Tuning a minibinder against a sorbose-specific EIIA protein

We start with a 74-residue minibinder that lays its first and third helices against a mostly helical patch of its target, the sorbose-specific EIIA component of a Bacillaceae phosphotransferase system. All structures and binding outcomes here come from a model, and none is measured.

The target: MNRAILLVSHGNLASTMKESVELIAGIQKKLFALNMNDQVTLDSFSRELESAVNQLLDRYKEIIILADIKGGTPCNAATLQVLKNSRVQVIAGFHLGLVIESCLSPVSPKELLDNTSRSICYINSTG

The starting binder: QYVLTWADMQSLLDVVIRIFFEESEAEDKEAVLAEFLREFERFRDAVDSDAGAREELRRLLLDFVDEYILPPRQ

From the binder's first helix, L12, V15, I19 and E23 together cover target L42, N76, T79, L80, V82 and L83, while R18 hydrogen-bonds to target N76 and the G71 backbone. From the third helix, L61, L62 and V65 rest against target L80, L83 and K84, and R58 hydrogen-bonds to the L83 backbone. In the tail loop, L70 sits on target D43, S46 and L80, and R73 lies against the similarly charged target R47. Every mutation is in the binder, and each variant is built on the running best and compared with it.

1. V15→Y, R58→Y and L70→E together come out far behind the start in the prediction. The model finds no reliable placement, so we can only reason from the old contacts. Glutamate would bring negative charge near target D43, and the tyrosines replace a compact contact with target T79 and a hydrogen-bonding arginine. Any of these could hurt.

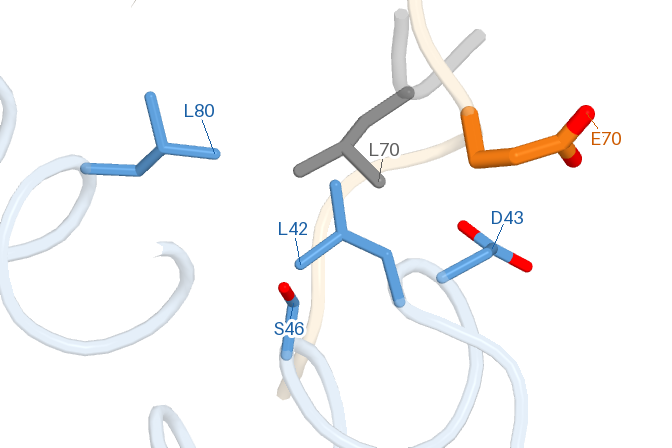
L70→E is laid onto the earlier design's pose, with the old side chain gray, the new one orange and target L42, D43, S46 and L80 blue. In every panel, a dashed line is a polar contact in that particular model; the text follows the consensus of the predictions, so the two can differ.

2. With R18→L, R58→V and L70→N, the prediction puts the variant far behind. Again, its position on the target is uncertain. Leucine and valine side chains cannot make the hydrogen bonds the arginines supply, and asparagine is probably a poor partner for target L80.

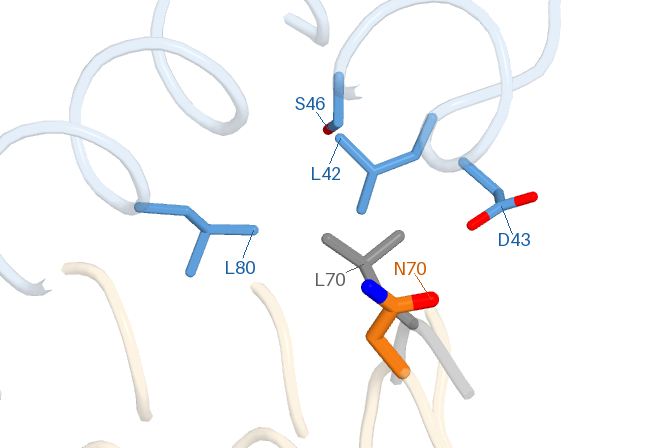
L70→N is shown beside target L42, D43, S46 and L80.

3. Q1→S, I19→L and L61→M come out ahead in the prediction and are carried forward. S1 meets target S86, where glutamine has no lasting contact. L19 keeps target N76 and L80 and also reaches L42, while M61 stays on target L83. Wider hydrophobic coverage and an engaged chain end may both help, though we cannot separate them.

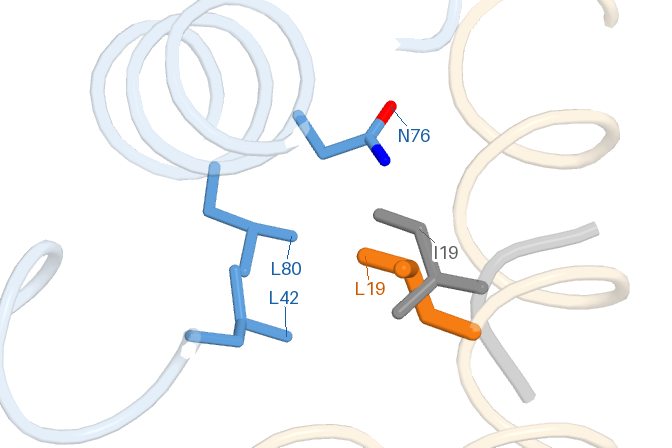
I19→L appears with target L42, N76 and L80.

4. Combining S1→N, V65→L and I69→W leaves the design far behind in the prediction, with no dependable pose. In the running best, S1 touches target S86, V65 sits on target L80, and I69 only grazes target L42. Each replacement is larger, so crowding is a reasonable guess.

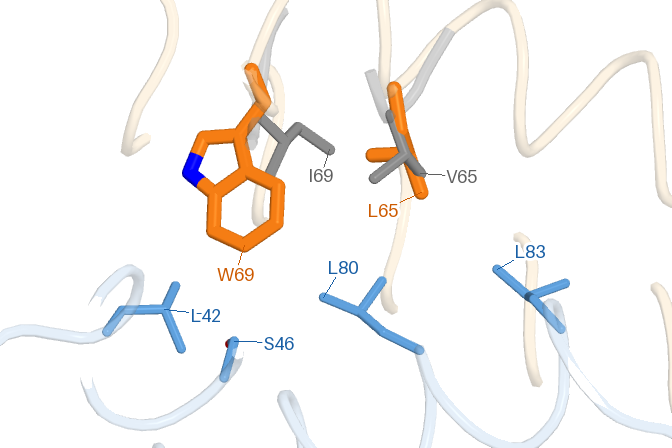
I69→W and V65→L are drawn with target L42, S46, L80 and L83.

5. The pair R18→Y and L70→F falls behind in the prediction. F70 touches the same target residues as leucine, but Y18 gives up the hydrogen bond to target N76. Binder R58 also loses its bond to the target L83 backbone, so the cost may lie in these polar contacts.

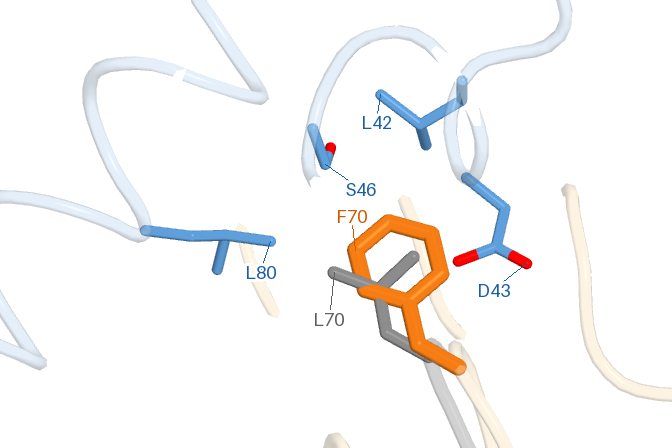
L70→F is seen among target L42, D43, S46 and L80.

6. V16→I with R18→Q moves ahead in the prediction, and both join the running best. I16, like valine, only brushes target L80 and L83. Position 18 trades a hydrogen bond to target N76 for one to the G71 backbone, which arginine no longer makes at this stage. A shorter, neutral donor may suit that loop, although neither mutation is tested alone.

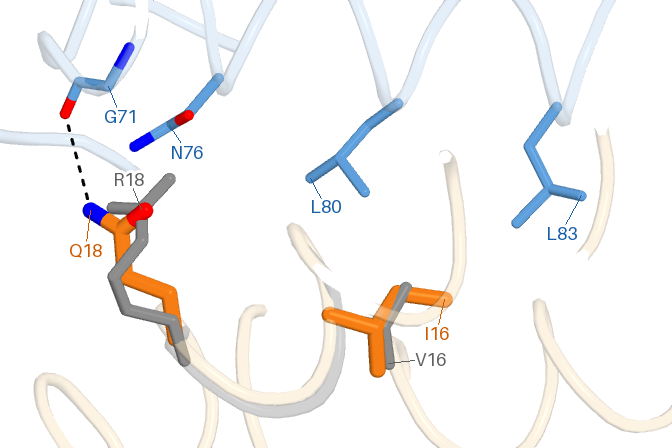
R18→Q and V16→I are shown with target G71, N76, L80 and L83.

7. On its own, L4→P comes out behind in the prediction. A light touch on target V82 disappears, and binder L12 comes off target L83. Proline restricts the backbone, so it may reshape the opening loop and shift the helix that follows.

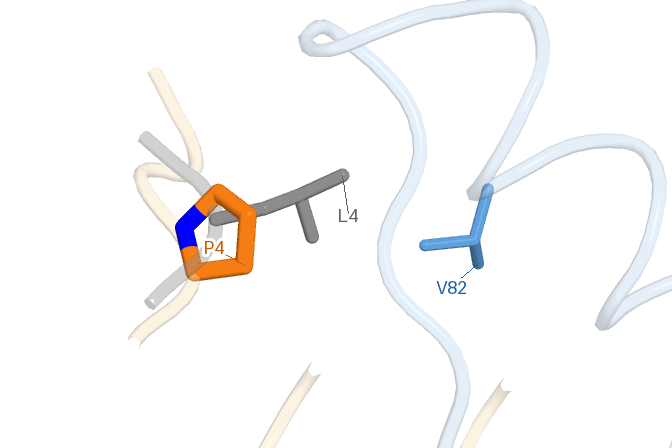
L4→P is drawn near target V82.

8. R73→Q finishes about level in the prediction, so arginine stays. Glutamine only skims target D43 and R47, giving up the salt bridge to the former and both the packing and the repulsion at the latter. Loss and relief plausibly cancel.

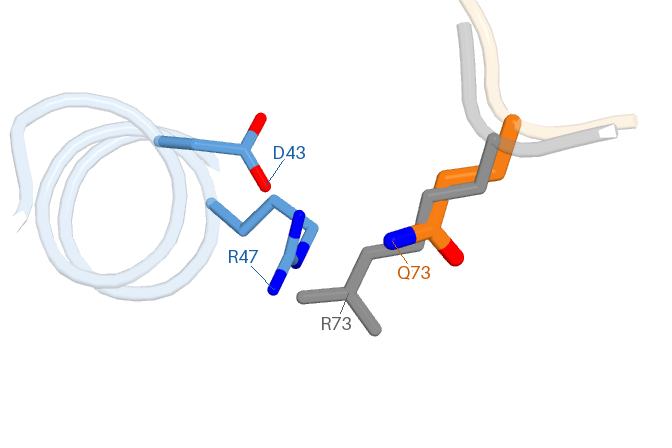
R73→Q appears alongside target D43 and R47.

9. For Q18→T, L62→M and L70→T, the predicted result is behind the running best. M62 preserves the contacts with target L83 and K84, but the shorter T18 loses the bond to target G71, and T70 lets go of target L42. Binder V15 also leaves target N76. A new backbone hydrogen bond from binder P71 to target R47 apparently cannot compensate.

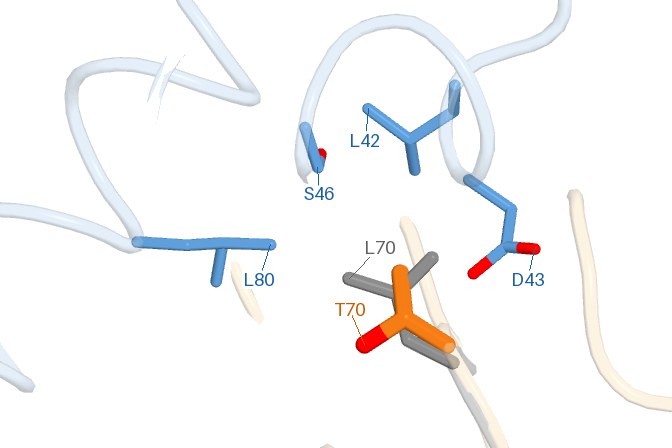
L70→T is pictured with target L42, D43, S46 and L80.

10. The single mutation L12→I comes out ahead in the prediction and becomes the running best. The side chain keeps target L83 and exchanges V82 for T79. Here we can assign the credit. The two residues are equal in size, so the likely reason is shape: isoleucine branches closer to the backbone and seems to fit this target helix better.

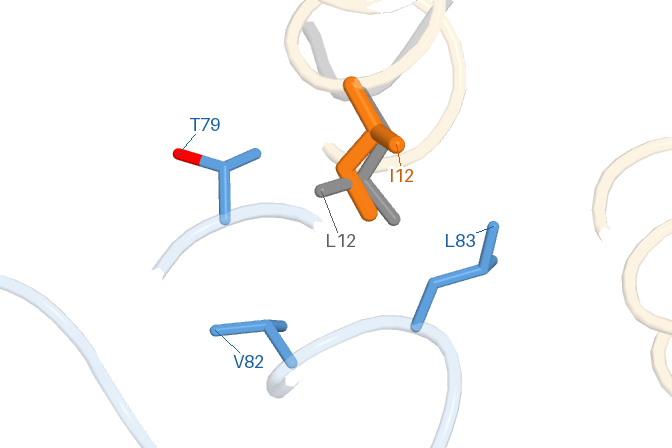
L12→I is shown against target T79, V82 and L83.

11. Y2→N, L4→I and L70→Y land far behind in the prediction. Y2 makes a backbone-to-backbone hydrogen bond with target S86 and leans on Q89, whereas asparagine hardly reaches either. Position 4 stays peripheral. Y70 gains a hydrogen bond to target S46, but binder S1 and R58 lose theirs, suggesting that loosening around target L83 and S86 outweighs the gain.

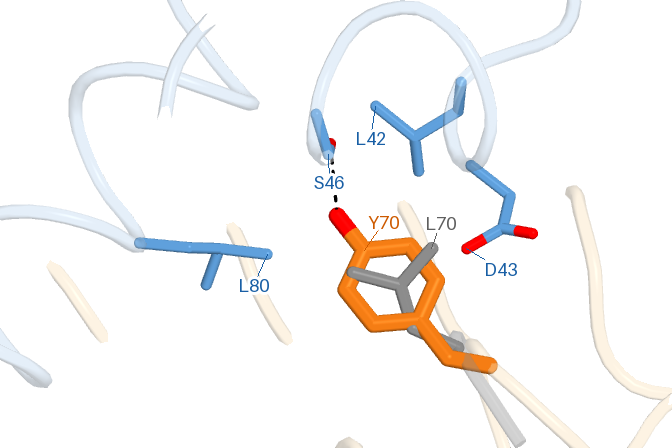
L70→Y is drawn beside target L42, D43, S46 and L80.

12. With S1→N, R58→L and L70→V, we end up far behind in the prediction. N1 loses the hydrogen bond to target S86, and L58 still touches target L83 but cannot bond to its backbone. V70 keeps leucine's partners, yet the salt bridge from binder R73 to target D43 breaks. Packing alone seems a poor substitute for these polar links.

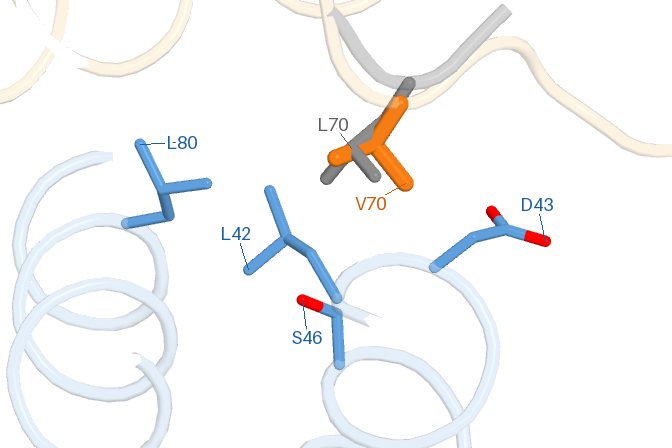
L70→V appears with target L42, D43, S46 and L80.

13. V15→L, E23→K and L70→N also trail far behind in the prediction. L15 and K23 keep their predecessors' partners, while N70 loses target L42. Binder I12, Q18 and L19 lose target T79, G71 and N76, respectively. Perhaps the larger L15 lifts the first helix, though the charge reversal or the polar N70 could also contribute.

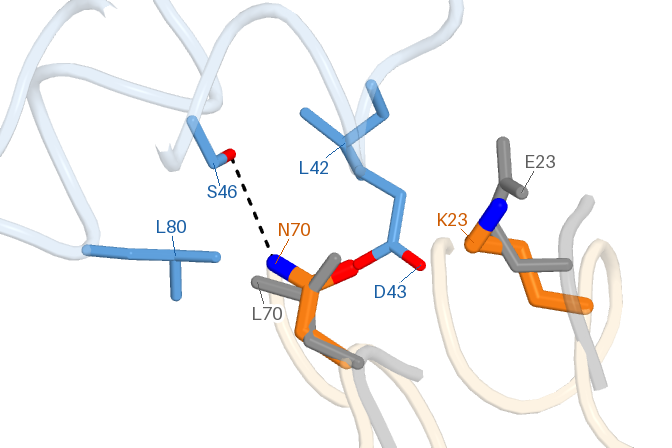
L70→N and E23→K are shown with target L42, D43, S46 and L80.

14. Taken together, S1→Y, L62→W and R73→Y put the variant far behind in the prediction. Tryptophan adds target L80 to its contacts, but Y1 forfeits the hydrogen bond to target S86, and Y73 loses both the D43 salt bridge and the R47 contact. Since glutamine at 73 costs little, suspicion leans toward the other positions or toward aromatic bulk.

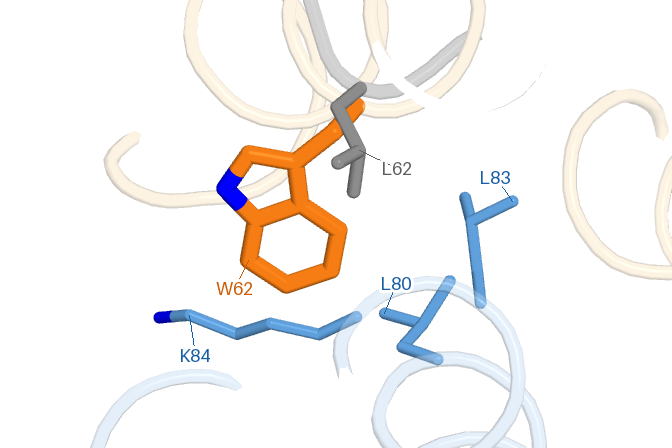
L62→W is seen beside target L80, L83 and K84.

15. I12→L, V15→I and L19→M come out far behind in the prediction. L12 falls back from target T79 and L83 to V82, undoing an earlier gain. I15 loses target N76 and M19 loses target L42, although binder L70 picks up target L80. All these side chains remain hydrophobic, which suggests that exact shape matters along this helix.

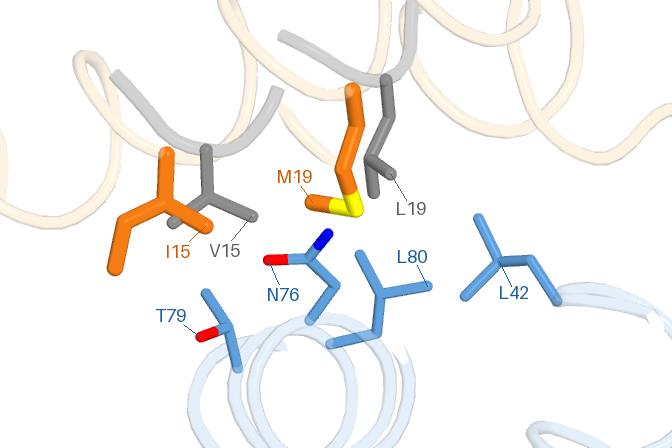
L19→M and V15→I are drawn with target L42, N76, T79 and L80.

16. Y2→A, I12→E and L19→A drop far behind in the prediction, and the model cannot place the binder with confidence. The alanines remove side chains that cover target Q89, L42, N76 and L80, while glutamate would put a charge against target L83. Much of the hydrophobic contact probably goes with them.

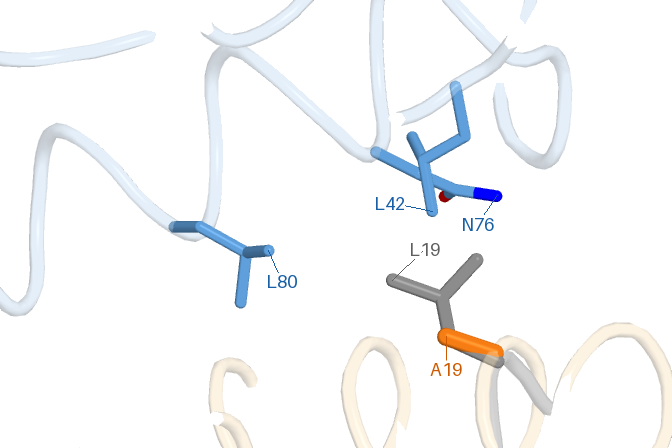
L19→A is laid onto the earlier design's pose beside target L42, N76 and L80.

17. I16→Y, alone, finishes far behind in the prediction. Tyrosine presses on target L80 and L83, which isoleucine only brushes, and binder M9 also gains L83. These added contacts do not explain the result. The ring may strain the fit or bury its hydroxyl without a partner.

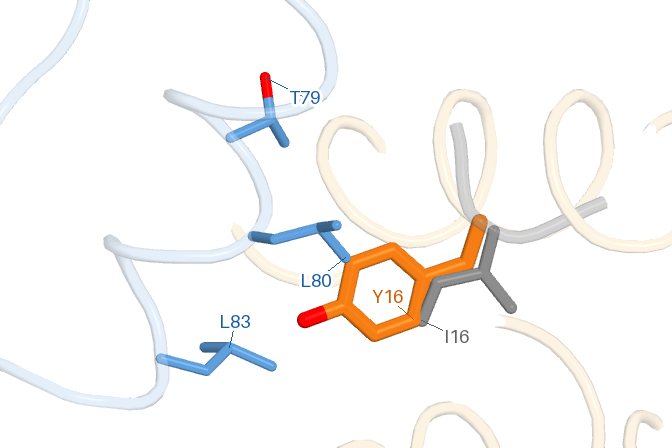
I16→Y is pictured with target T79, L80 and L83.

18. I16→L comes out roughly even in the prediction, and isoleucine stays. Leucine grazes target L80 and drops the faint contact with L83. Set beside the tyrosine, this suggests a position that accepts modest aliphatic side chains but has little room for a ring.

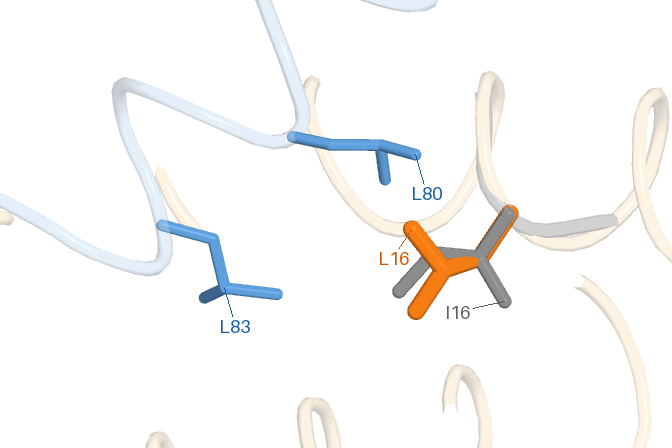
I16→L appears near target L80 and L83.

The overall best is variant 10, carrying Q1→S, L12→I, V16→I, R18→Q, I19→L and L61→M. It comes out far ahead of the start in the prediction, with a confidently modelled interface.

Its sequence: SYVLTWADMQSILDVIIQLFFEESEAEDKEAVLAEFLREFERFRDAVDSDAGAREELRRLMLDFVDEYILPPRQ

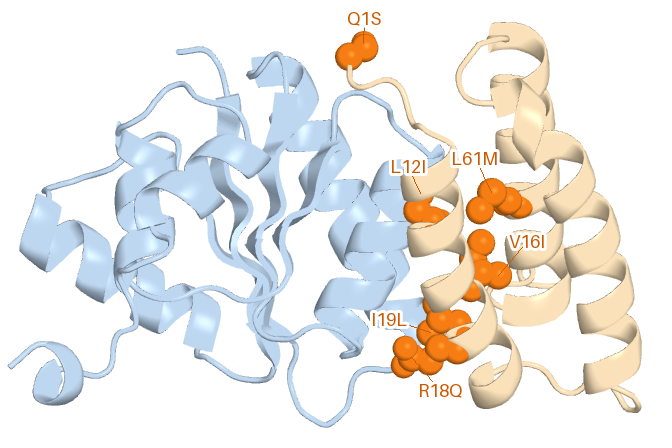
The whole final complex shows the target in pale blue, the binder in pale orange and the side chains that differ from the start as orange spheres.

So what does this target want? The predictions favor closely fitted, nonaromatic hydrophobic side chains over target L42, T79, L80 and L83: binder I12, V15 and L19 on the first helix, M61, L62 and V65 on the third, and L70 in the tail. Isoleucine at 12 has the most direct support. Every variant replacing L70 falls behind, though always with other mutations present.

Around that patch, the predictions favor hydrogen bonds from binder Q18 and R58 to the backbones of target G71 and L83, and from a small S1 and the Y2 backbone to target S86, with Y2 resting on Q89. Binder position 73 accepts arginine or glutamine. They argue against proline at 4 and tyrosine at 16 and, less directly, against charge or extra bulk in the hydrophobic patch and against trading the surrounding hydrogen bonds for more packing.